Biochemist: The target is a fibronectin type-III domain-containing protein from Acetobacteroides.

Target sequence: MKKIELIISHGSLKDNDVIPFTENVLQNLKGNALFTLTTERLDTVRAKLTDYQTKLGKSKDGSKLDTIQKNESKAELTSLLDDLALDLCIQANGDRAKLATTGFTLIKDPERGKQPDRPTDFKVEYGKNDGELIFSVAACKEARVYVFYFSSAPAAQADSASWQSVVSTTRKVTITGFTRGVEYYCRCAYQGSDQKPVFSETLRIIAR

Starting binder: DIEMQIKKIQKMLQKMIEQYQALDEQADKLQEEMQKGPYTEKQKKRFRELMEMLRKLAAEMEKLIDELEKAEKEQQQ

Here is the predicted structure of the unmutated complex.
Amino acid sequence: MKKIELIISHGSLKDNDVIPFTENVLQNLKGNALFTLTTERLDTVRAKLTDYQTKLGKSKDGSKLDTIQKNESKAELTSLLDDLALDLCIQANGDRAKLATTGFTLIKDPERGKQPDRPTDFKVEYGKNDGELIFSVAACKEARVYVFYFSSAPAAQADSASWQSVVSTTRKVTITGFTRGVEYYCRCAYQGSDQKPVFSETLRIIAR
Amino acid sequence: DIEMQIKKIQKMLQKMIEQYQALDEQADKLQEEMQKGPYTEKQKKRFRELMEMLRKLAAEMEKLIDELEKAEKEQQQ
Repeated sequence: MKKIELIISHGSLKDNDVIPFTENVLQNLKGNALFTLTTERLDTVRAKLTDYQTKLGKSKDGSKLDTIQKNESKAELTSLLDDLALDLCIQANGDRAKLATTGFTLIKDPERGKQPDRPTDFKVEYGKNDGELIFSVAACKEARVYVFYFSSAPAAQADSASWQSVVSTTRKVTITGFTRGVEYYCRCAYQGSDQKPVFSETLRIIAR
Repeated sequence: DIEMQIKKIQKMLQKMIEQYQALDEQADKLQEEMQKGPYTEKQKKRFRELMEMLRKLAAEMEKLIDELEKAEKEQQQ
């Protein structure tokens, strides 16, 4: 999703990986003018990192209690990292270049970052039977599904909630149930990883 | 019967897409508010909850889309 571009769950980091990861984040955030962070907050993360380092060391030769204390300290430190990463995502508002300066891990999803363009070659044609309309649009590799919208209401707003729709994985679909003599407004959208639709032009057709 | 299965999946996806768009709009509005000034821990918790709901819903939609694709291919035989 566009709104959260960092990994914000760090509980799965291996014990020995937590330390260099946190050190790198702290180094990248010190004096980072792209973000609003207090020195106090960064000092708090540093203090918990030091606590974790101590307890990790003790757990190597220690009792079951020492292992429990190490796990608790790790959980506290990764919770602070998770919270910090979320705050940075909120401040960056989807700006991946800003987030790349933080030392946190950007979410990697090649398909996630690609948005389908505005639909092209959208057509509505009569089907073989009365009340049938054939909706078609150019194929789009980035689209998971195609959504075809129609409404008989002449005050067609941008609000998709007032339009009827049909979801299809294919670029061409026959839709039934149109009333003879009624004028319909028709549009479509490609549906990809971003749920903000970009609509085609609106076409008008009188059903037969 | 494959035609009935396709219609059922299409209807489920239509509703899930509407739900996703409604939640996404709520998340957009909340993030916009949080950008305008200092935000509270309550707002941040709500934003995290909305994003988790969106993630879960998207995962369920992907499963249904896979089923729809398979059913539509079978219909075209």

Structural biologist: Every structure and every effect on binding we discuss is a model's prediction, not a laboratory measurement.

Biochemist: What does Q14->K do in the binder's first helix?

Structural biologist: The mutant ranks level with the start, which we keep. Q14 only grazes target S165 and V167, while lysine rests against S165. It finds no acidic partner, so its charge probably adds little.

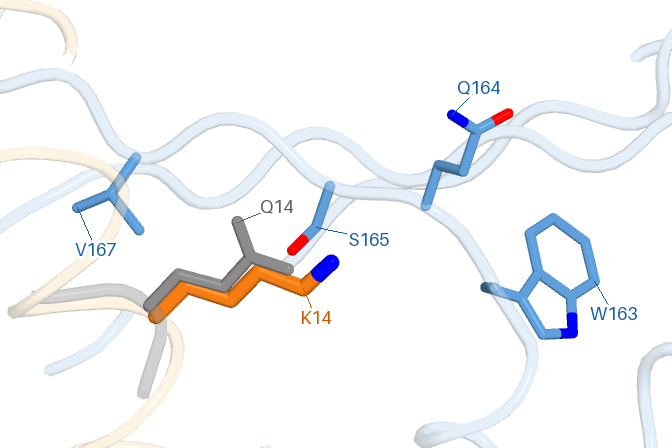
Q14->K near target S165 and V167, with the old side chain gray, the new one orange and target residues blue. These views use one predicted model apiece and draw its polar contacts as dashes; the text follows the consensus of the predictions, so the two can differ.

Biochemist: And Q35->V, toward the end of that helix?

Structural biologist: Computed binding holds steady, so the swap is set aside. Q35 hydrogen-bonds to the backbone of target I90 and lies against N93. Valine cannot make that bond and hardly reaches either residue, suggesting the glutamine is dispensable.

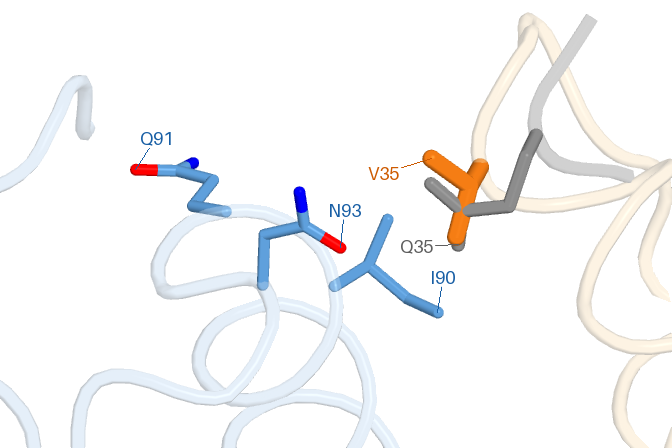
Q35->V beside target I90, Q91 and N93.

Biochemist: What about L13->K in the first helix with L54->I in the second?

Structural biologist: That mutant ranks far lower and is dropped. Originally L13 sits against target V167 and L54 just brushes target M1; afterward the model cannot place the binder reliably. A charge facing hydrophobic valine is a plausible cause, though the swaps are not separated.

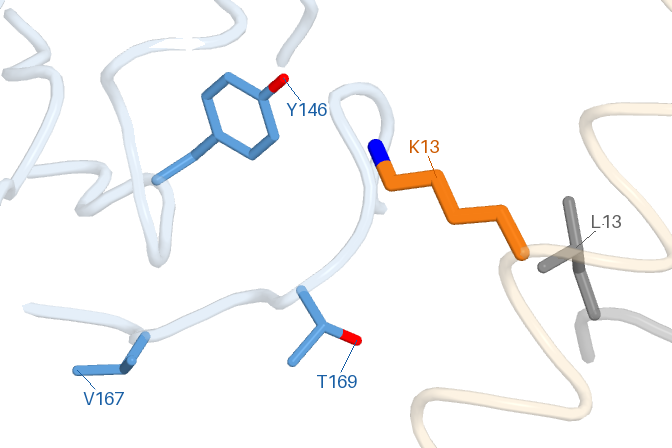
L13->K with target Y146, V167 and T169.

Biochemist: Suppose we change only position 54, with L54->V?

Structural biologist: Predicted binding is about the same, and we stay with the start. The shorter valine loses leucine's faint touch on target M1. Tolerance of a branched residue here points toward L13->K as the previous pair's problem, without proving it.

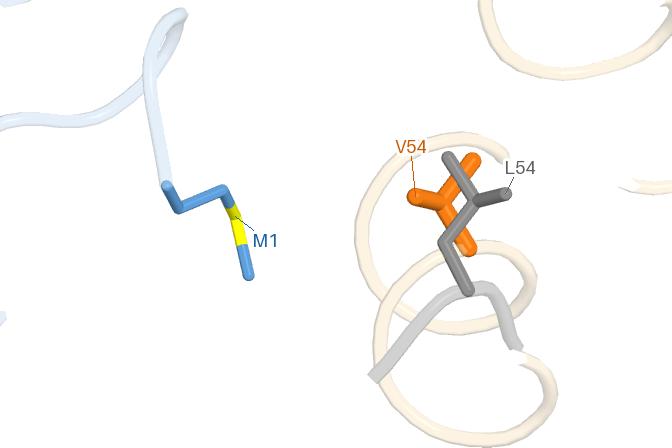
L54->V near target M1.

Biochemist: How does D28->E in the first helix fare with R48->N in the second?

Structural biologist: The pair is computed to be neutral and isn't kept. D28 forms salt bridges with target K3 and K196, and glutamate retains only the K196 bridge. Asparagine lies against target L86 as arginine does, so both swaps preserve part of the original role.

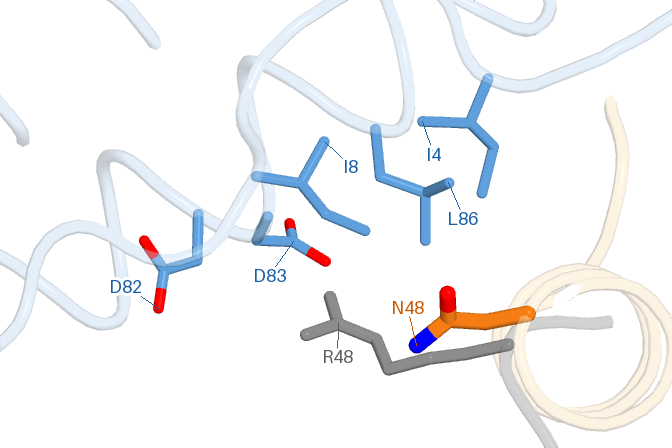
R48->N among target I4, I8, D82, D83 and L86.

Biochemist: And I17->S in the first helix with K44->R in the second?

Structural biologist: The ranking barely moves, so neither carries forward. I17 skims target V147, V167 and Q191, and serine skims only Q191. K44 bridges to target D83 and D87, despite the nearby positive R41. Arginine keeps the D87 bridge and lies against D83 and L86, so it seems to suit this acidic patch too.

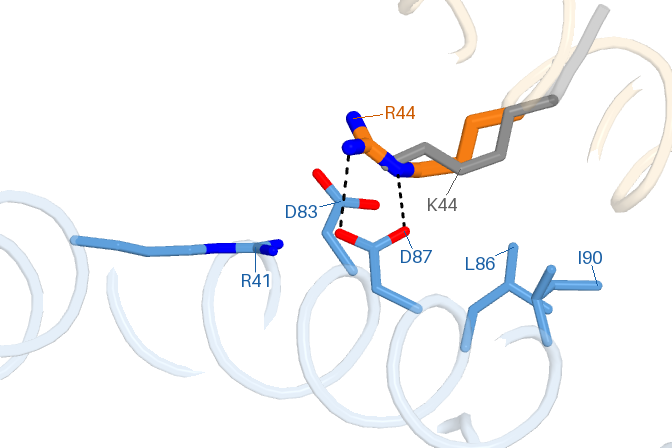
K44->R with target R41, D83, L86, D87 and I90.

Biochemist: What happens with Y39->M in the connecting loop and E62->Y in the second helix?

Structural biologist: There is no real change in computed binding, and the start stands. Methionine still covers target D87 and I90 but lacks tyrosine's hydrogen bond to D87. Position 62 trades its salt bridge with target R144 for packing against it. Perhaps the packing compensates for the lost polar bonds.

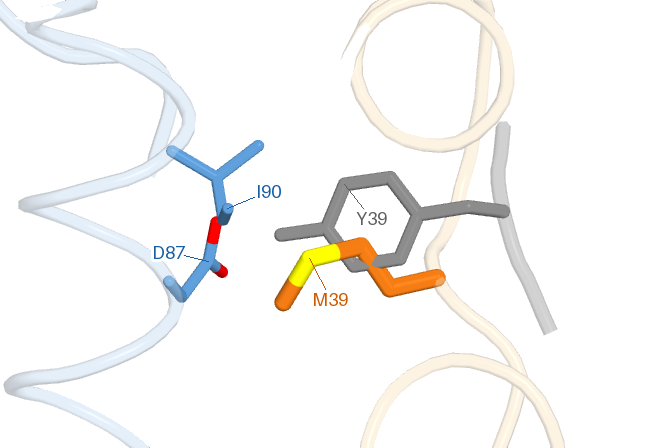
Y39->M beside target D87 and I90.

Biochemist: Back at position 17, what does I17->D do?

Structural biologist: It is predicted to weaken binding, so we discard it. Aspartate loses isoleucine's light contacts with target V147, V167 and Q191, and binder F47 comes away from target I90. Since serine was tolerated in its pair, the likely cost is a charge beside a largely nonpolar surface.

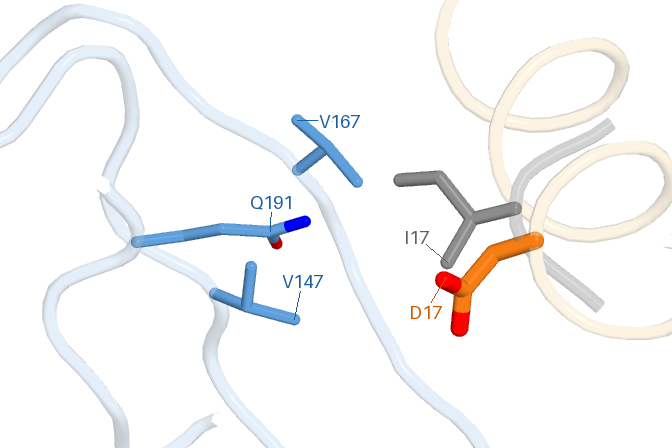
I17->D facing target V147, V167 and Q191.

Biochemist: And I17->L?

Structural biologist: Computed binding goes up, making this the best design so far. Leucine settles against target V147 and Q191, which isoleucine only skims. It branches farther from the backbone, which probably puts its hydrophobic bulk within reach of those strand residues.

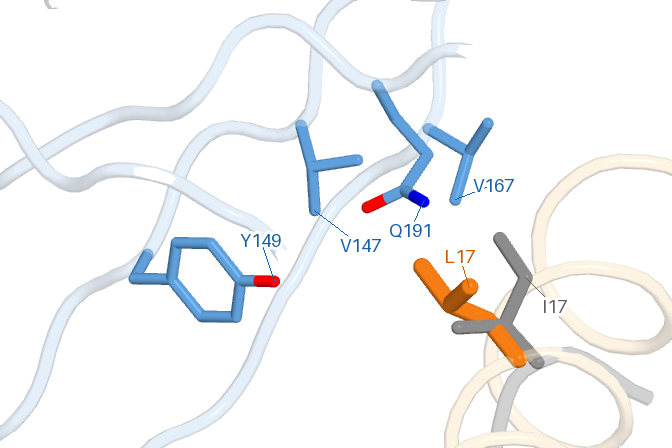
I17->L with target V147, Y149, V167 and Q191.

Biochemist: With L17 in place, what about D28->Q and K44->H?

Structural biologist: They are computed to be strongly unfavorable and are dropped. Beforehand, D28 pairs with target K3 and K196, and K44 with target D83 and D87; the mutant has no trustworthy bound arrangement. Earlier swaps that preserved these charges were tolerated, so losing charge may be the cause, but we can't say which position matters more.

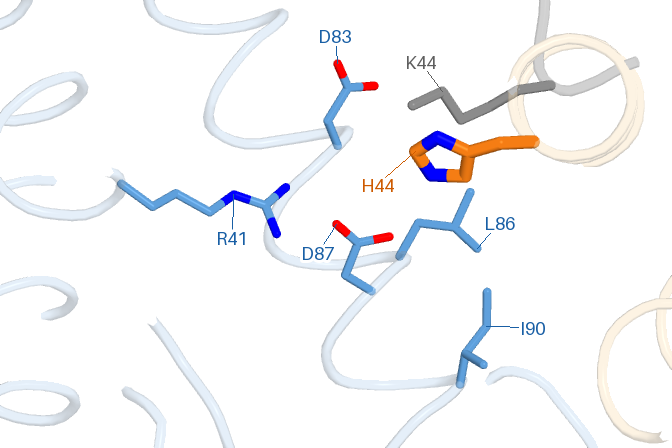
K44->H among target R41, D83, L86, D87 and I90.

Biochemist: What does Q21->T do in the first helix?

Structural biologist: It ranks alongside the best design so far and isn't adopted. Glutamine is only loosely in touch with target Y149, Q191 and P197, and the shorter threonine has no consistent partner. The position looks peripheral.

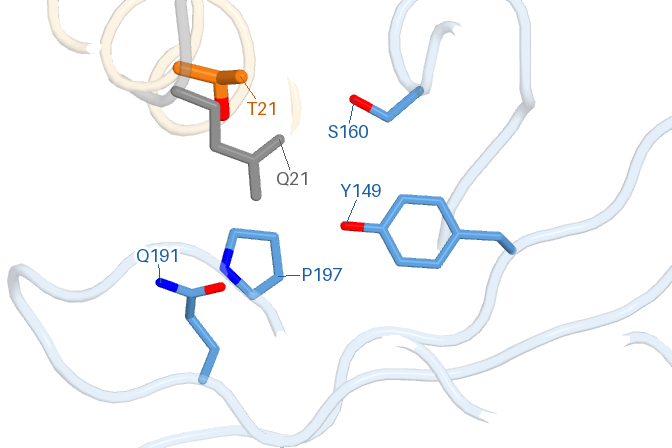
Q21->T near target Y149, S160, Q191 and P197.

Biochemist: And two aromatics in the second helix, I65->Y and L68->W?

Structural biologist: Computed binding goes down, so both are left behind. Tyrosine keeps isoleucine's contacts with target R144 and V145, and tryptophan adds V145 and V167 to leucine's S168 and T169. However, binder L13 leaves target V167, and binder E72 loses its hydrogen bonds to S168 and the T169 backbone. The added bulk may displace those neighbors.

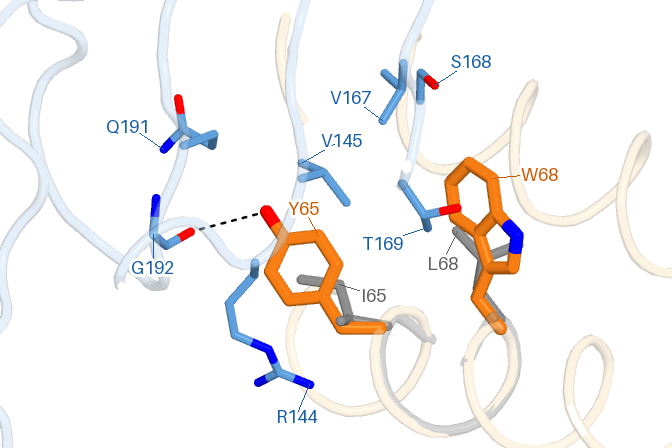
I65->Y and L68->W near target R144, V145 and V167 to T169, with the old binder laid onto the new pose.

Biochemist: What about the neighboring swap, E69->Q?

Structural biologist: That mutant ranks lower and is discarded. Glutamate and glutamine both rest on target T169, so the contacts don't explain the drop. The negative charge may matter in a way they don't show.

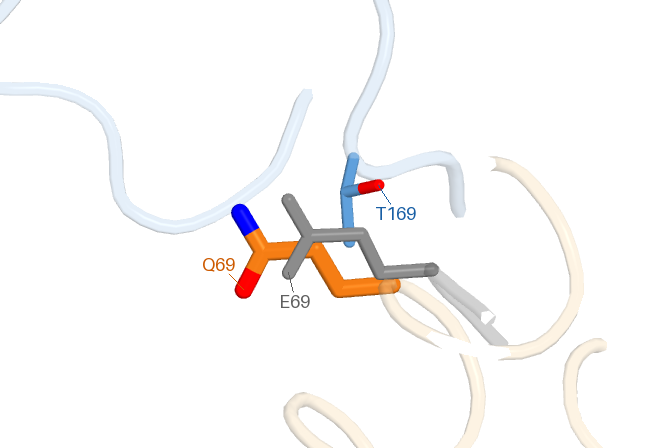
E69->Q beside target T169.

Biochemist: How does Q31->F do in the first helix?

Structural biologist: Predicted binding is essentially unchanged, so we don't take it forward. Q31 hydrogen-bonds to target N93, whereas the ring lies against target K3, I4 and I90. Binder M51 meanwhile loses contact with K3 and I4, so gains and losses may cancel.

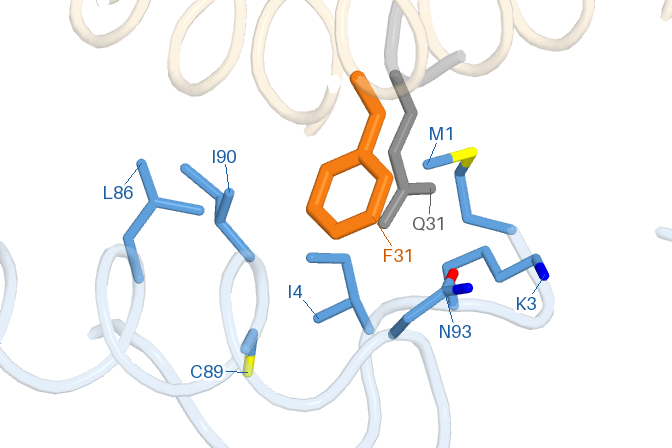
Q31->F among target M1, K3, I4, L86, C89, I90 and N93.

Biochemist: And Q14->L with E72->M, late in the second helix?

Structural biologist: The pair is computed to be unfavorable and isn't kept. Leucine adds target V167 to glutamine's contact with S165. Methionine merely touches target S168, giving up glutamate's hydrogen bonds to S168 and T169 and its contact with T170. Those lost bonds are a reasonable suspect, though neither swap is tested alone.

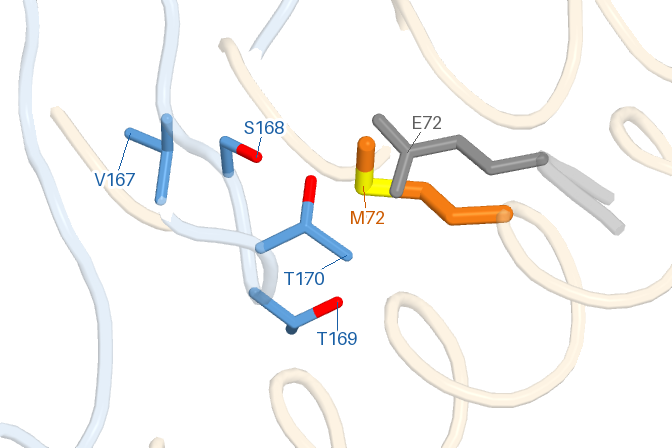
E72->M with target V167, S168, T169 and T170.

Biochemist: What if Q31->F comes together with Q35->A?

Structural biologist: This is predicted to strengthen binding, and it becomes the best design so far. Both glutamines give up their hydrogen bonds, to target N93 and the I90 backbone respectively. F31 now nestles among target K3, I4, C89, I90 and N93, while A35 touches N93. Binder R48 also gains hydrogen bonds to the backbone of target I8 and D82.

Since F31 alone is neutral, alanine may give the ring room one helical turn away. Without Q35->A on its own, though, we can't tell whether both are needed.

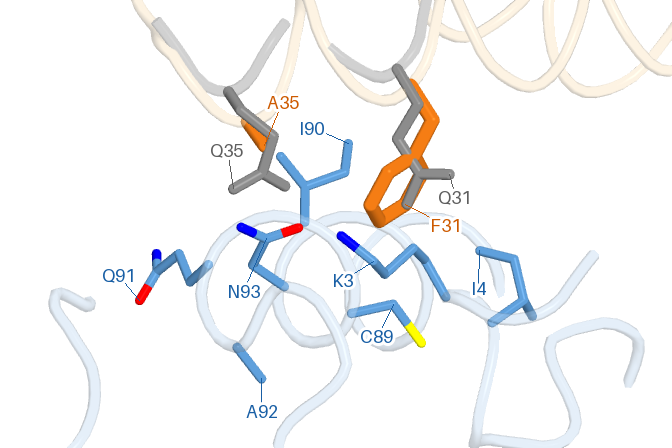
Q31->F and Q35->A with target K3, I4 and C89 to N93.

Biochemist: Building on that, what does E3->Q do near the binder's N-terminus?

Structural biologist: The ranking stays about where it is, and we keep E3. Neither side chain makes lasting contact with the target, which probably explains why the charge matters so little.

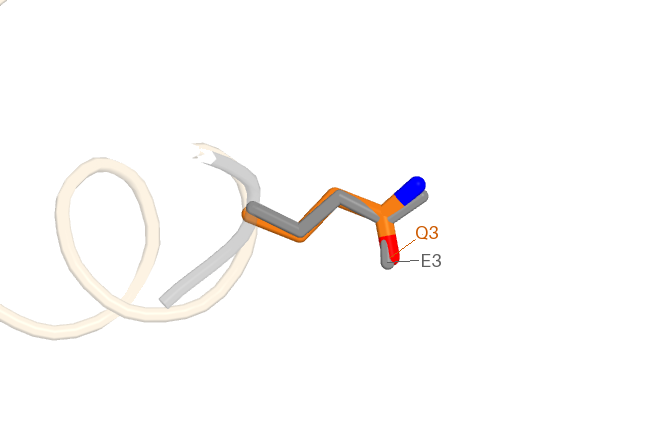
E3->Q, with no target residue close enough to draw.

Biochemist: And Q14->L with A27->F, both in the first helix?

Structural biologist: The mutant ranks lower, so it is dropped. Leucine lies against target S165 and V167, which glutamine only grazes here, and phenylalanine extends alanine's contact with target M1 to I4. But binder F31 loses target C89, so the new ring may crowd it. Q14->L appears in both of its lower-ranked pairs and could also be responsible.

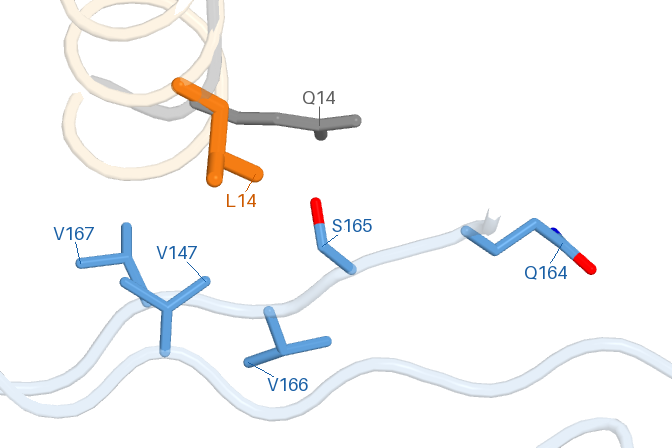
Q14->L near target V147 and Q164 to V167.

Biochemist: Which design comes out best overall?

Structural biologist: The one carrying I17->L, Q31->F and Q35->A. It ranks far higher than the start, and its interface is predicted with confidence.

Final binder: DIEMQIKKIQKMLQKMLEQYQALDEQADKLFEEMAKGPYTEKQKKRFRELMEMLRKLAAEMEKLIDELEKAEKEQQQ

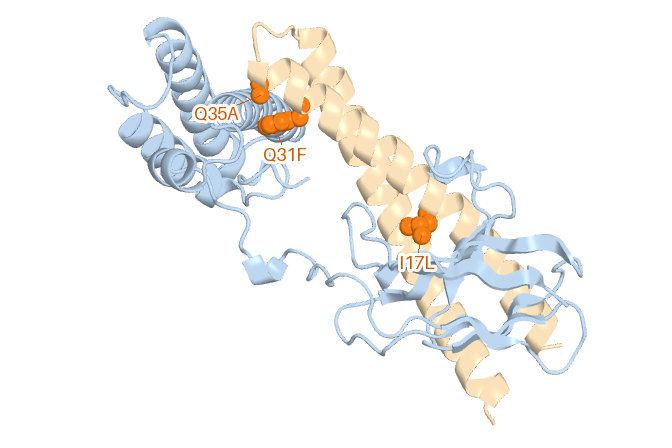
The final complex, with the target pale blue, the binder pale orange and side chains that differ from the start as orange spheres.

Biochemist: So what does this target want from a binder?

Structural biologist: The predictions favor well-fitted hydrophobic side chains in two regions. Along the target's strands, binder L13 meets V167, L17 meets Q191, and I65 and L68 cover R144, V145 and V167 to T169. Around target I4, L86 and I90, they favor an aromatic F31 paired with a small A35, supported by binder M34, F47 and M51.

Polar groups complete the modelled interface. Binder position 44 seems to want a positive side chain for target D83 and D87, and position 72 a hydrogen-bonding one for S168 and T169. Glutamate is preferred over glutamine at 69. Binder E62 and D66 pair with target R144, although position 62 also tolerates tyrosine in the pair tried.

The predictions argue against aspartate at 17, probably lysine at 13, and removing the charges at 28 and 44 together. They also disfavor large aromatics at both 65 and 68, and leucine at 14 combined with either M72 or F27. Extra bulk appears worthwhile only where it leaves the neighbors' key contacts intact.